Mutations in a minibinder against a Nitrospirota retroviral aspartyl protease

Target protease: MSTFTTRIRVSYPARPSASREIELVVDTGATLTKLPSELLADLGITPTSKKQMVLADSSIITREAGHAWIAIDGTADLVPVSFGARGEPPLLGATALEILGFVVDPIDQKLVPRPLRDK

Starting binder, 81 residues: DRLATLRRLLDRLRGLRPDAPENRERIRELAREFLKNAPEASEAGQEEEVKRLIREFIRENPEHERVRQKLSNYLKAVGPQ

The two are predicted to dock like this:
């Protein structure tokens, strides 16, 4: 379980120059990156699907999901995100790390580029 | 020309067999590069042409399932239903 934060830039996919920066916890136990619904709405990002999520207490909820353009350290890509309710802490999830090509260095508590697989 | 760049990237994708393991990383890189360039063309007033290029690729290249899904996700993210 990771306990460090990082900074990302988030934008509407067709307007990457109009971005917002957010600091959030890196949580490799979370499948989807969760961003504040208010932030996503301000950027013009709207939900395109609903996803069932399993919470830590094993309960199941339905959460709105969509896609955002996310940049970390000069790497950017289209990333699936969930719409977090008011007051929920934002999280950078495992799918975002895989798409953007990062892994967690748990000793130095930072994101580092993932080595490419030669297969 | 922004559209010419996008067309060249799609042409390079068409030239790579997606079932060949040696092509997987290059295909991933080309798709990422396409999506990095698509917003600039859209902001320059060429959004409908960009969408047309994407829909054409999706229709004509069923073997490129991963690229088709990524491009479809982009269309959903930037357009109304």
């Amino acid at each position: 379980m990771s306990t460090f934060t990082t900074r990302i830039r988030v934008s509407y996919p067709a307007r990457p120059s109009a971005s917002r920066e957010i600091e959030l916890v890196v949580d490799t136990g979370a499948t989807l990156t969760k961003l504040p619904s208010e932030l996503l709405a301000d950027l013009g990002i709207t939900p395109t699907s609903k996803k069932q999520m399993v919470l830590a207490d094993s309960s199941i909820i339905t959460r709105e999901a969509g896609h955002a353009w996310i940049a970390i350290d000069g790497t950017a890509d289209l990333v699936p995100v969930s719409f977090g309710a008011r007051g929920e802490p934002p999280l950078l999830g495992a799918t975002a790390l895989e798409i953007l090509g990062f892994v967690v260095d748990p000793i130095d508590q930072k994101l580092v580029p993932r080595p490419l697989r030669d297969k | 020309d922004r559209l010419a760049t996008l067309r060249r990237l799609l042409d390079r994708l068409r030239g790579l067999r997606p079932d060949a393991p040696e092509n997987r990383e290059r295909i991933r890189e080309l798709a990422r590069e396409f999506l990095k360039n698509a917003p600039e063309a859209s902001e320059a007033g060429q959004e409908e042409e960009v969408k047309r290029l994407i829909r054409e690729f999706i229709r004509e290249n069923p073997e490129h399932e991963r690229v088709r899904q990524k491009l479809s996700n982009y269309l959903k993210a930037v357009g109304p239903q």

The site spans the target's loop from Tyr12 to Ala18, strands carrying His67, Trp69 and Thr75 to Leu78, and a helical patch around Ile99. The binder meets it with helices 2 and 4. All structures and binding outcomes here are computed, and none comes from an experiment.

Trial 1. Binder Glu43 in helix 2, which packs on target Arg15, changes to Arg. The variant is a far better predicted binder and becomes the current lead. Arg43 makes no steady contact, but binder Arg32 now packs on target Ala76, and binder Leu35 on target Leu78. The gain may come from helix 2 settling differently, since the local charges do not explain it.

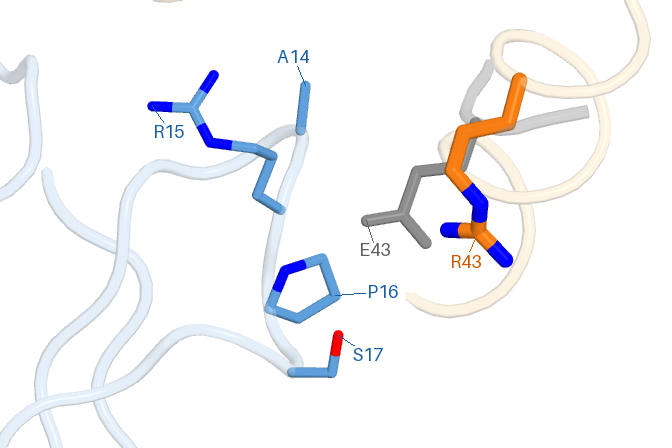
Glu43 to Arg near target Ala14 to Ser17, with the old side chain gray, the new one orange and target residues blue. In every panel, a dashed line is a polar contact in that particular model; the text goes by what most predictions agree on, which may be fewer bonds.

Trial 2. Binder Leu6 changes to Met and Lys76 to Arg. Leu6, in helix 1, has no steady target contact, while Lys76, in helix 4, packs on target Thr48. The pair is predicted to be harmful. Met6 stays clear of the target and Arg76 still meets Thr48, so the contacts offer no explanation.

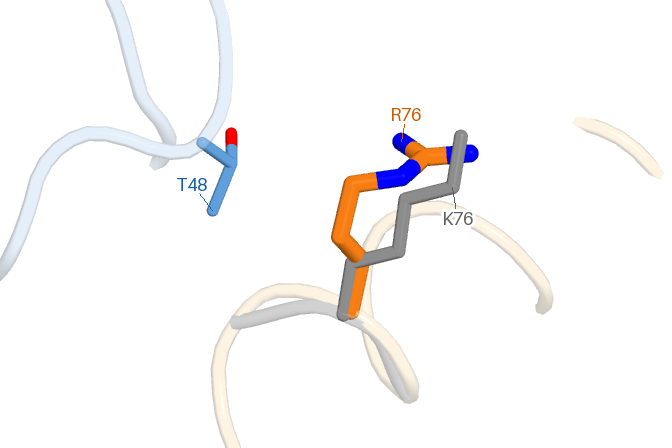
Lys76 to Arg beside target Thr48.

Trial 3. In binder helix 2, Pro21 changes to Gly and Arg32 to Gln. Pro21 only grazes target Lys119. Arg32 lies along target Thr75 to Asp77, forms a salt bridge with Asp77 and hydrogen bonds to the backbone of Ala76 and Ile99. This variant is predicted to bind worse. Gln32 hydrogen bonds to Ala76 and Asp77 but gives up the salt bridge and the reach to Ile99. Lost length and charge are likely causes, although the flexible Gly21 may contribute.

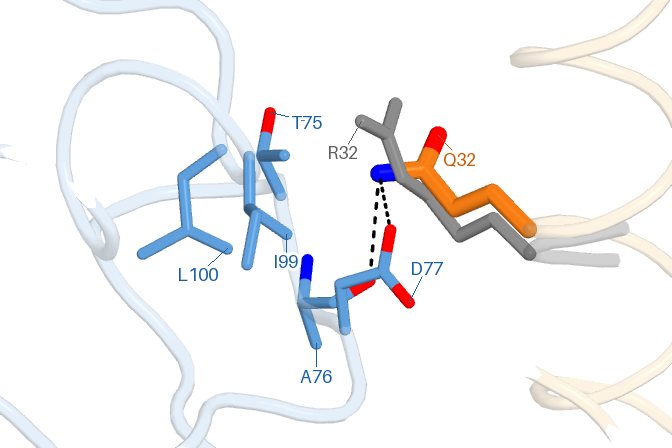
Arg32 to Gln with target Thr75 to Asp77, Ile99 and Leu100.

Trial 4. In binder helix 4, Tyr74 changes to Leu and Ala77 to Ile. Tyr74 packs on target Pro13, and Ala77 brushes target Tyr12, Pro13, Thr48 and His67. The result is a much poorer predicted binder, with no reliable placement on the target. Leucine lacks a flat ring to lay against proline, and isoleucine may crowd a tight spot. Either could be responsible.

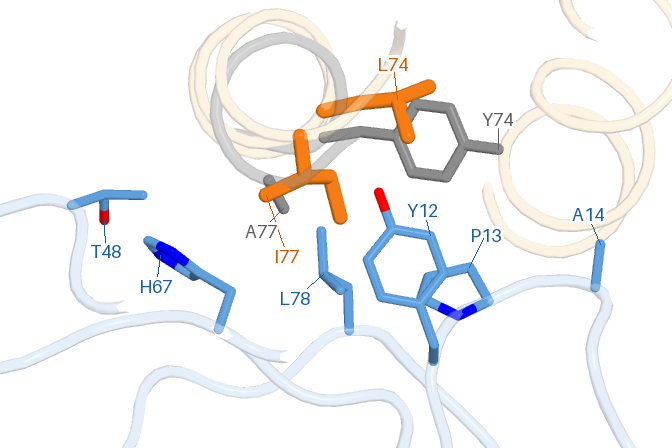
Tyr74 to Leu and Ala77 to Ile among target Tyr12, Pro13, Ala14, Thr48, His67 and Leu78.

Trial 5. Binder Arg2 changes to Glu and Asn73 to Leu. Arg2, in helix 1, makes no steady target contact; Asn73, in helix 4, packs on and hydrogen bonds to target His67. Together they are predicted to be very harmful. Leu73 keeps the packing but cannot form the hydrogen bond, a plausible cause, though Glu2 is not ruled out.

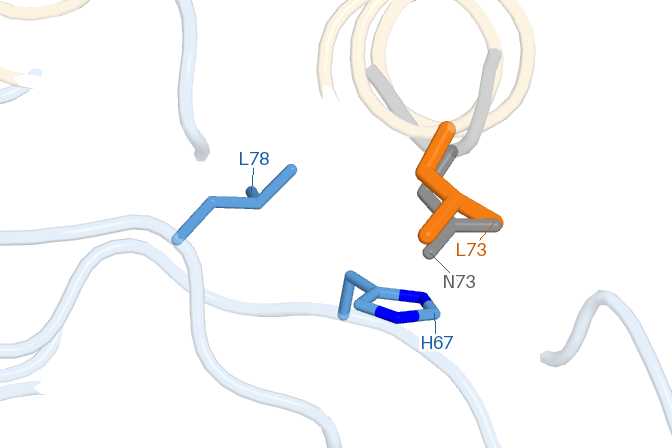
Asn73 to Leu near target His67 and Leu78.

Trial 6. Binder Glu22, which lightly contacts target Asp118 from helix 2, changes to Arg, and Asn73, the partner of target His67, changes to Glu. The design is predicted to bind much worse. Arg22 finds no steady partner, and Glu73 packs on His67 without a hydrogen bond. Glutamate may be too long to position its oxygens well, but the two effects cannot be separated.

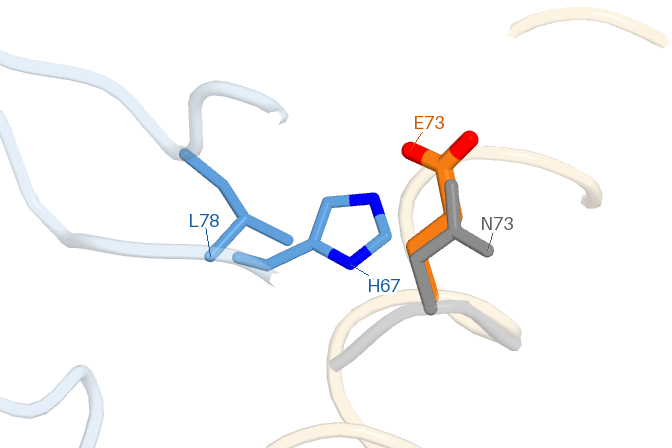
Asn73 to Glu near target His67 and Leu78.

Trial 7. Binder Tyr74, resting on target Pro13, changes to Phe. The mutation is predicted to be harmless but brings no gain, so the current lead keeps Tyr. Phe74 packs on Pro13 too, suggesting that the ring matters and the hydroxyl is dispensable.

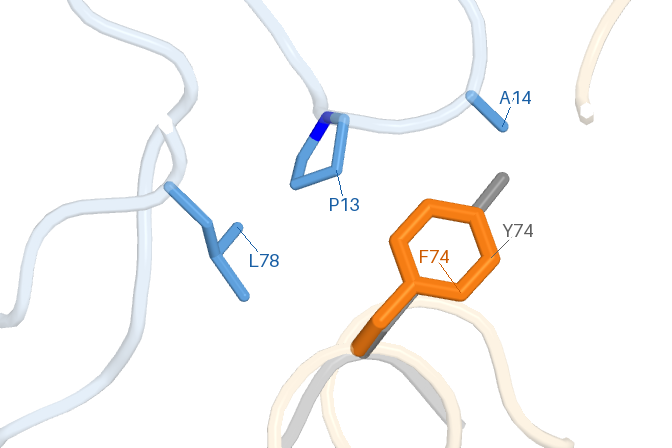
Tyr74 to Phe with target Pro13, Ala14 and Leu78.

Trial 8. Binder Lys70, which forms a salt bridge from helix 4 to target Asp77, changes to Arg. This gives a far poorer predicted binder. The salt bridge survives, and binder Ala77 even gains a backbone hydrogen bond to target Tyr12. These contacts do not account for the loss, though the broader guanidinium group may fit less well than lysine's compact amine.

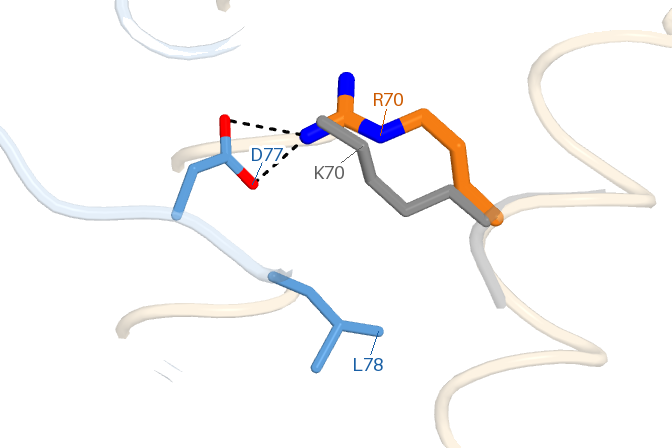
Lys70 to Arg beside target Asp77 and Leu78.

Trial 9. Binder Lys36, which packs on target Trp69 from helix 2, changes to Trp. The mutation is predicted to be very harmful, and the binder's position becomes uncertain. A flexible lysine can lie along the target's ring, whereas a second rigid indole probably lacks room.

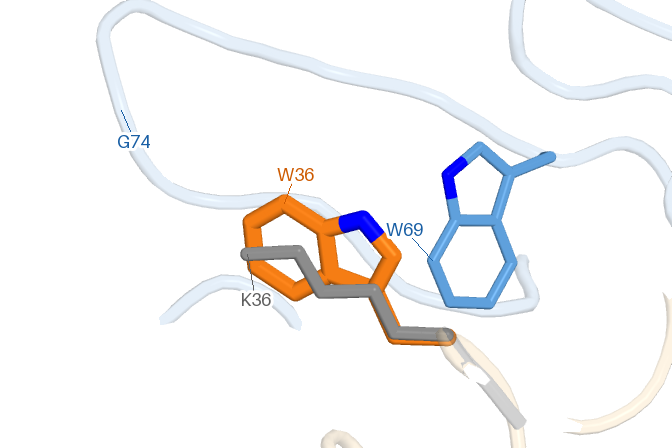
Lys36 to Trp, overlaid on the earlier design's pose, with target Trp69 and Gly74.

Trial 10. Binder Glu25, which packs on target Leu116 from helix 2, changes to Asp. Binder Arg32, spanning target Asp77 and Ile99, changes to Asn. The variant is predicted to bind far worse and has no dependable docked arrangement. Both side chains are shorter and may fall short of their former partners, and Asn32 also lacks the charge.

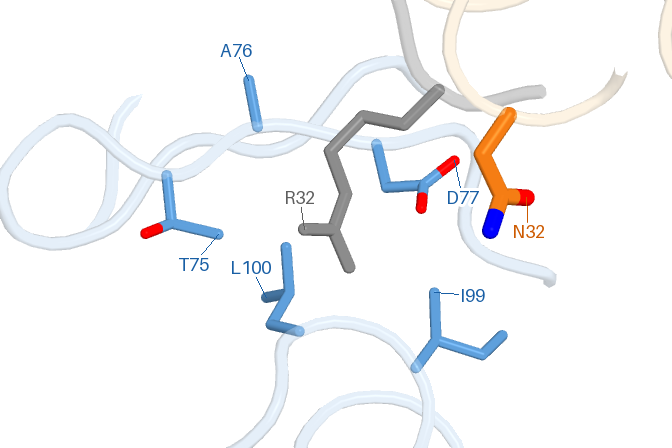
Arg32 to Asn with target Thr75 to Asp77, Ile99 and Leu100.

Trial 11. Binder Arg32 changes to Lys and Tyr74 to Asn, altering the contacts with target Asp77 and Ile99 and with target Pro13, respectively. The combination is a much poorer predicted binder that cannot be placed with confidence. Lysine keeps the charge but offers less scope for hydrogen bonding, while asparagine removes the ring. This trial cannot show whether Lys32 alone is tolerated.

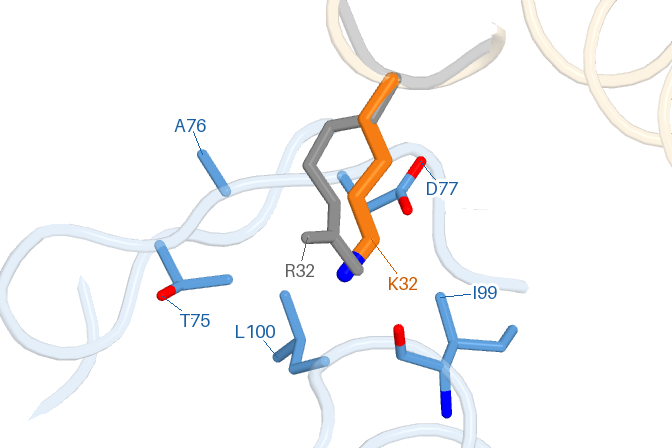
Arg32 to Lys, overlaid on the earlier design's pose, with target Thr75 to Asp77, Ile99 and Leu100.

Trial 12. Binder Asp1, a terminal residue with no steady target contact, changes to Ser, and Lys70, paired with target Asp77, changes to Arg. The pair is predicted to be strongly harmful. The salt bridge persists, but binder Leu35 loses its packing on target Leu78. Arg70 is the likely cause, since it does similar damage alone in trial 8.

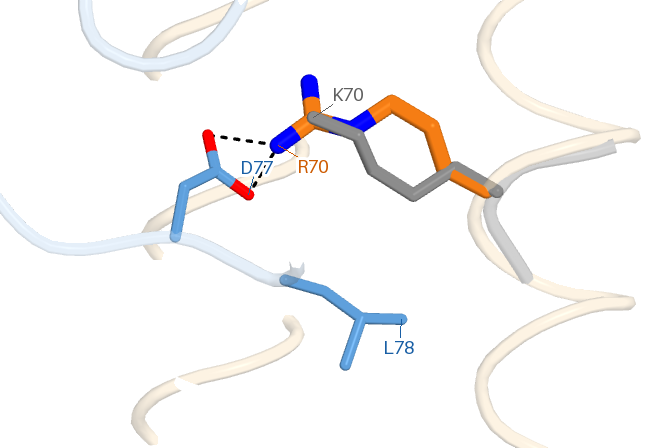
Lys70 to Arg with target Asp77 and Leu78.

Trial 13. Binder Arg28 and Lys70 both change to Gln. Arg28, in helix 2, sits near the like charge of target Arg114, and Lys70 pairs with target Asp77. The design is predicted to bind much worse, without a trustworthy pose. Losing the salt bridge may outweigh any relief of repulsion, or Arg28 may itself be useful.

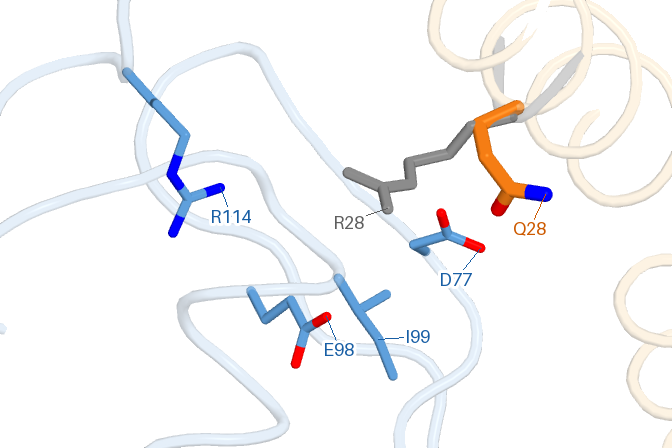
Arg28 to Gln, overlaid on the earlier design's pose, with target Asp77, Glu98, Ile99 and Arg114.

Trial 14. Binder Tyr74, the ring against target Pro13, changes to Ile. This is a far poorer predicted binder, again with an uncertain pose. Set beside the tolerated Phe, it suggests that hydrophobicity is insufficient and that Pro13 prefers an aromatic face.

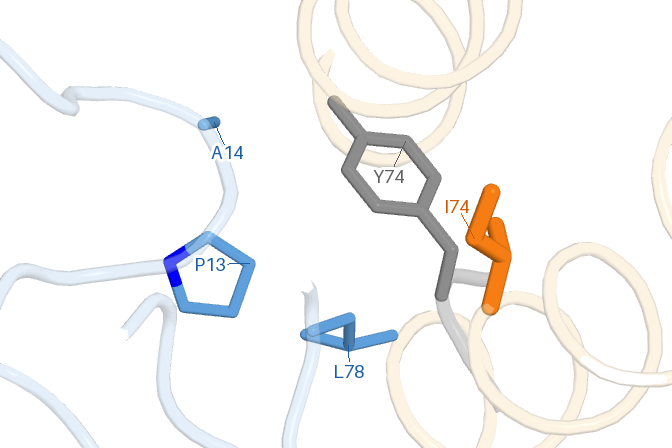
Tyr74 to Ile with target Pro13, Ala14 and Leu78.

Trial 15. Binder Arg32, which links the target's Thr75 to Asp77 strand with Ile99, changes to Asn on its own. The mutation is predicted to be very harmful, leaving no reliable bound arrangement. A short, neutral amide probably cannot bridge that gap, and this mutation would suffice to explain trial 10.

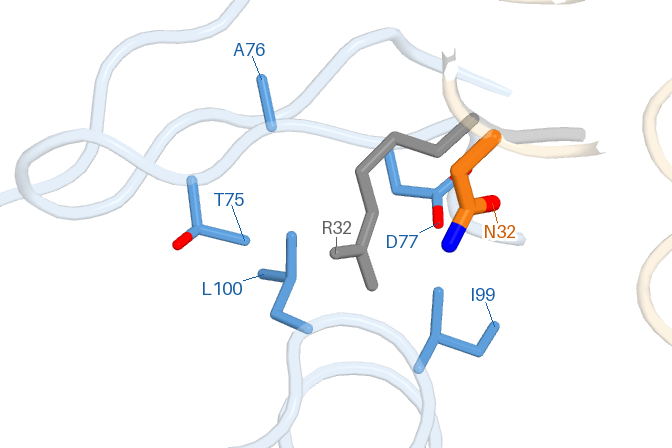
Arg32 to Asn, overlaid on the earlier design's pose, with target Thr75 to Asp77, Ile99 and Leu100.

Trial 16. In binder helix 2, Glu29 changes to Leu and Pro39 to Ala. Glu29 has no steady target contact, and Pro39 packs on target Ala14 and Pro16. The pair is predicted to be helpful, and both mutations enter the current lead. Ala39 keeps that packing, while Leu29 stays off the target. Binder Arg28 gains a hydrogen bond to the backbone of target Ile99, and the backbone of binder Val78 gains one to target Tyr12. Both new residues favor helices and may improve how helix 2 sits, but neither is tested alone.

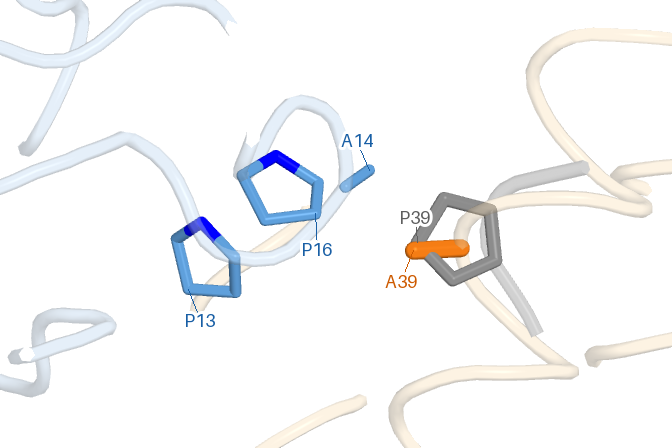
Pro39 to Ala beside target Pro13, Ala14 and Pro16.

Trial 17. Binder Arg43, which only skims target Ser17, changes back to Glu, and Asn73, hydrogen bonded to target His67, changes to Asp. The variant is predicted to bind better and becomes the current lead. Asp73 preserves the His67 hydrogen bond with a side chain of asparagine's length. Glu43 packs along target Arg15 to Ser17, hydrogen bonds to Ser17 and pairs its backbone with that of Ala14. Binder Ala39 reaches target Trp69. Binder Arg32 loses its salt bridge and Ala76 packing, now packs on Thr75, and shifts its backbone partner from Ile99 to Leu100. Glu43 engages the loop more fully than at the start, so its value may depend on the surrounding mutations, though Asp73 could also explain the gain.

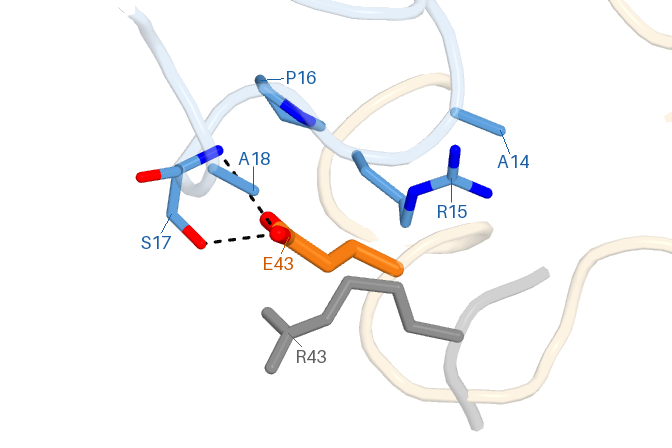
Arg43 to Glu along target Ala14 to Ala18.

The best design overall comes from trial 17. It is a far better predicted binder than the start, has a confidently modelled interface, and differs by Glu29 to Leu, Pro39 to Ala and Asn73 to Asp.

Final binder: DRLATLRRLLDRLRGLRPDAPENRERIRLLAREFLKNAAEASEAGQEEEVKRLIREFIRENPEHERVRQKLSDYLKAVGPQ

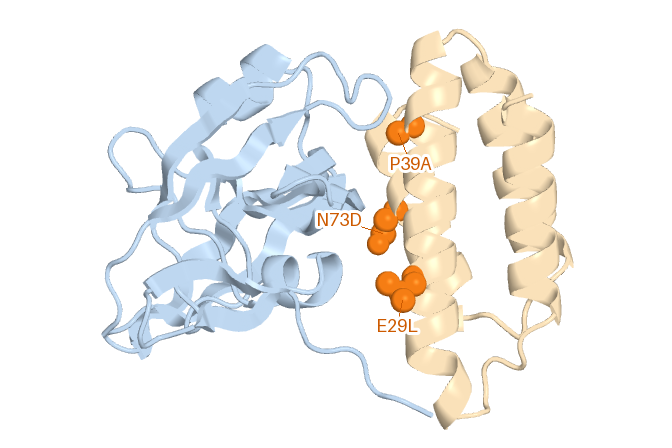
The final complex, with the target pale blue, the binder pale orange and side chains that differ from the start as orange spheres.

On binder helix 2, the predictions favor a long arginine at 32, reaching from the target's Asp77 strand to the backbone around Ile99 and Leu100. In the best model, binder Arg28 also binds that backbone, Leu35 covers target Trp69 and Leu78, and a small Ala39 meets target Pro16 and Trp69. Binder Glu43 follows the target's Ala14 to Ser17 loop, although Arg is preferred there in the starting sequence.

On helix 4, they favor lysine at 70 for target Asp77, a short hydrogen-bonding Asp or Asn at 73 for target His67, and Tyr or Phe at 74 against target Pro13, with binder Val78 resting on the same loop. They disfavor Asn at 32, Trp at 36, Arg at 70 and Ile at 74. Gln at 32 or 70, Leu or Glu at 73, and Leu or Asn at 74 also look best avoided, though that evidence comes only from paired mutations.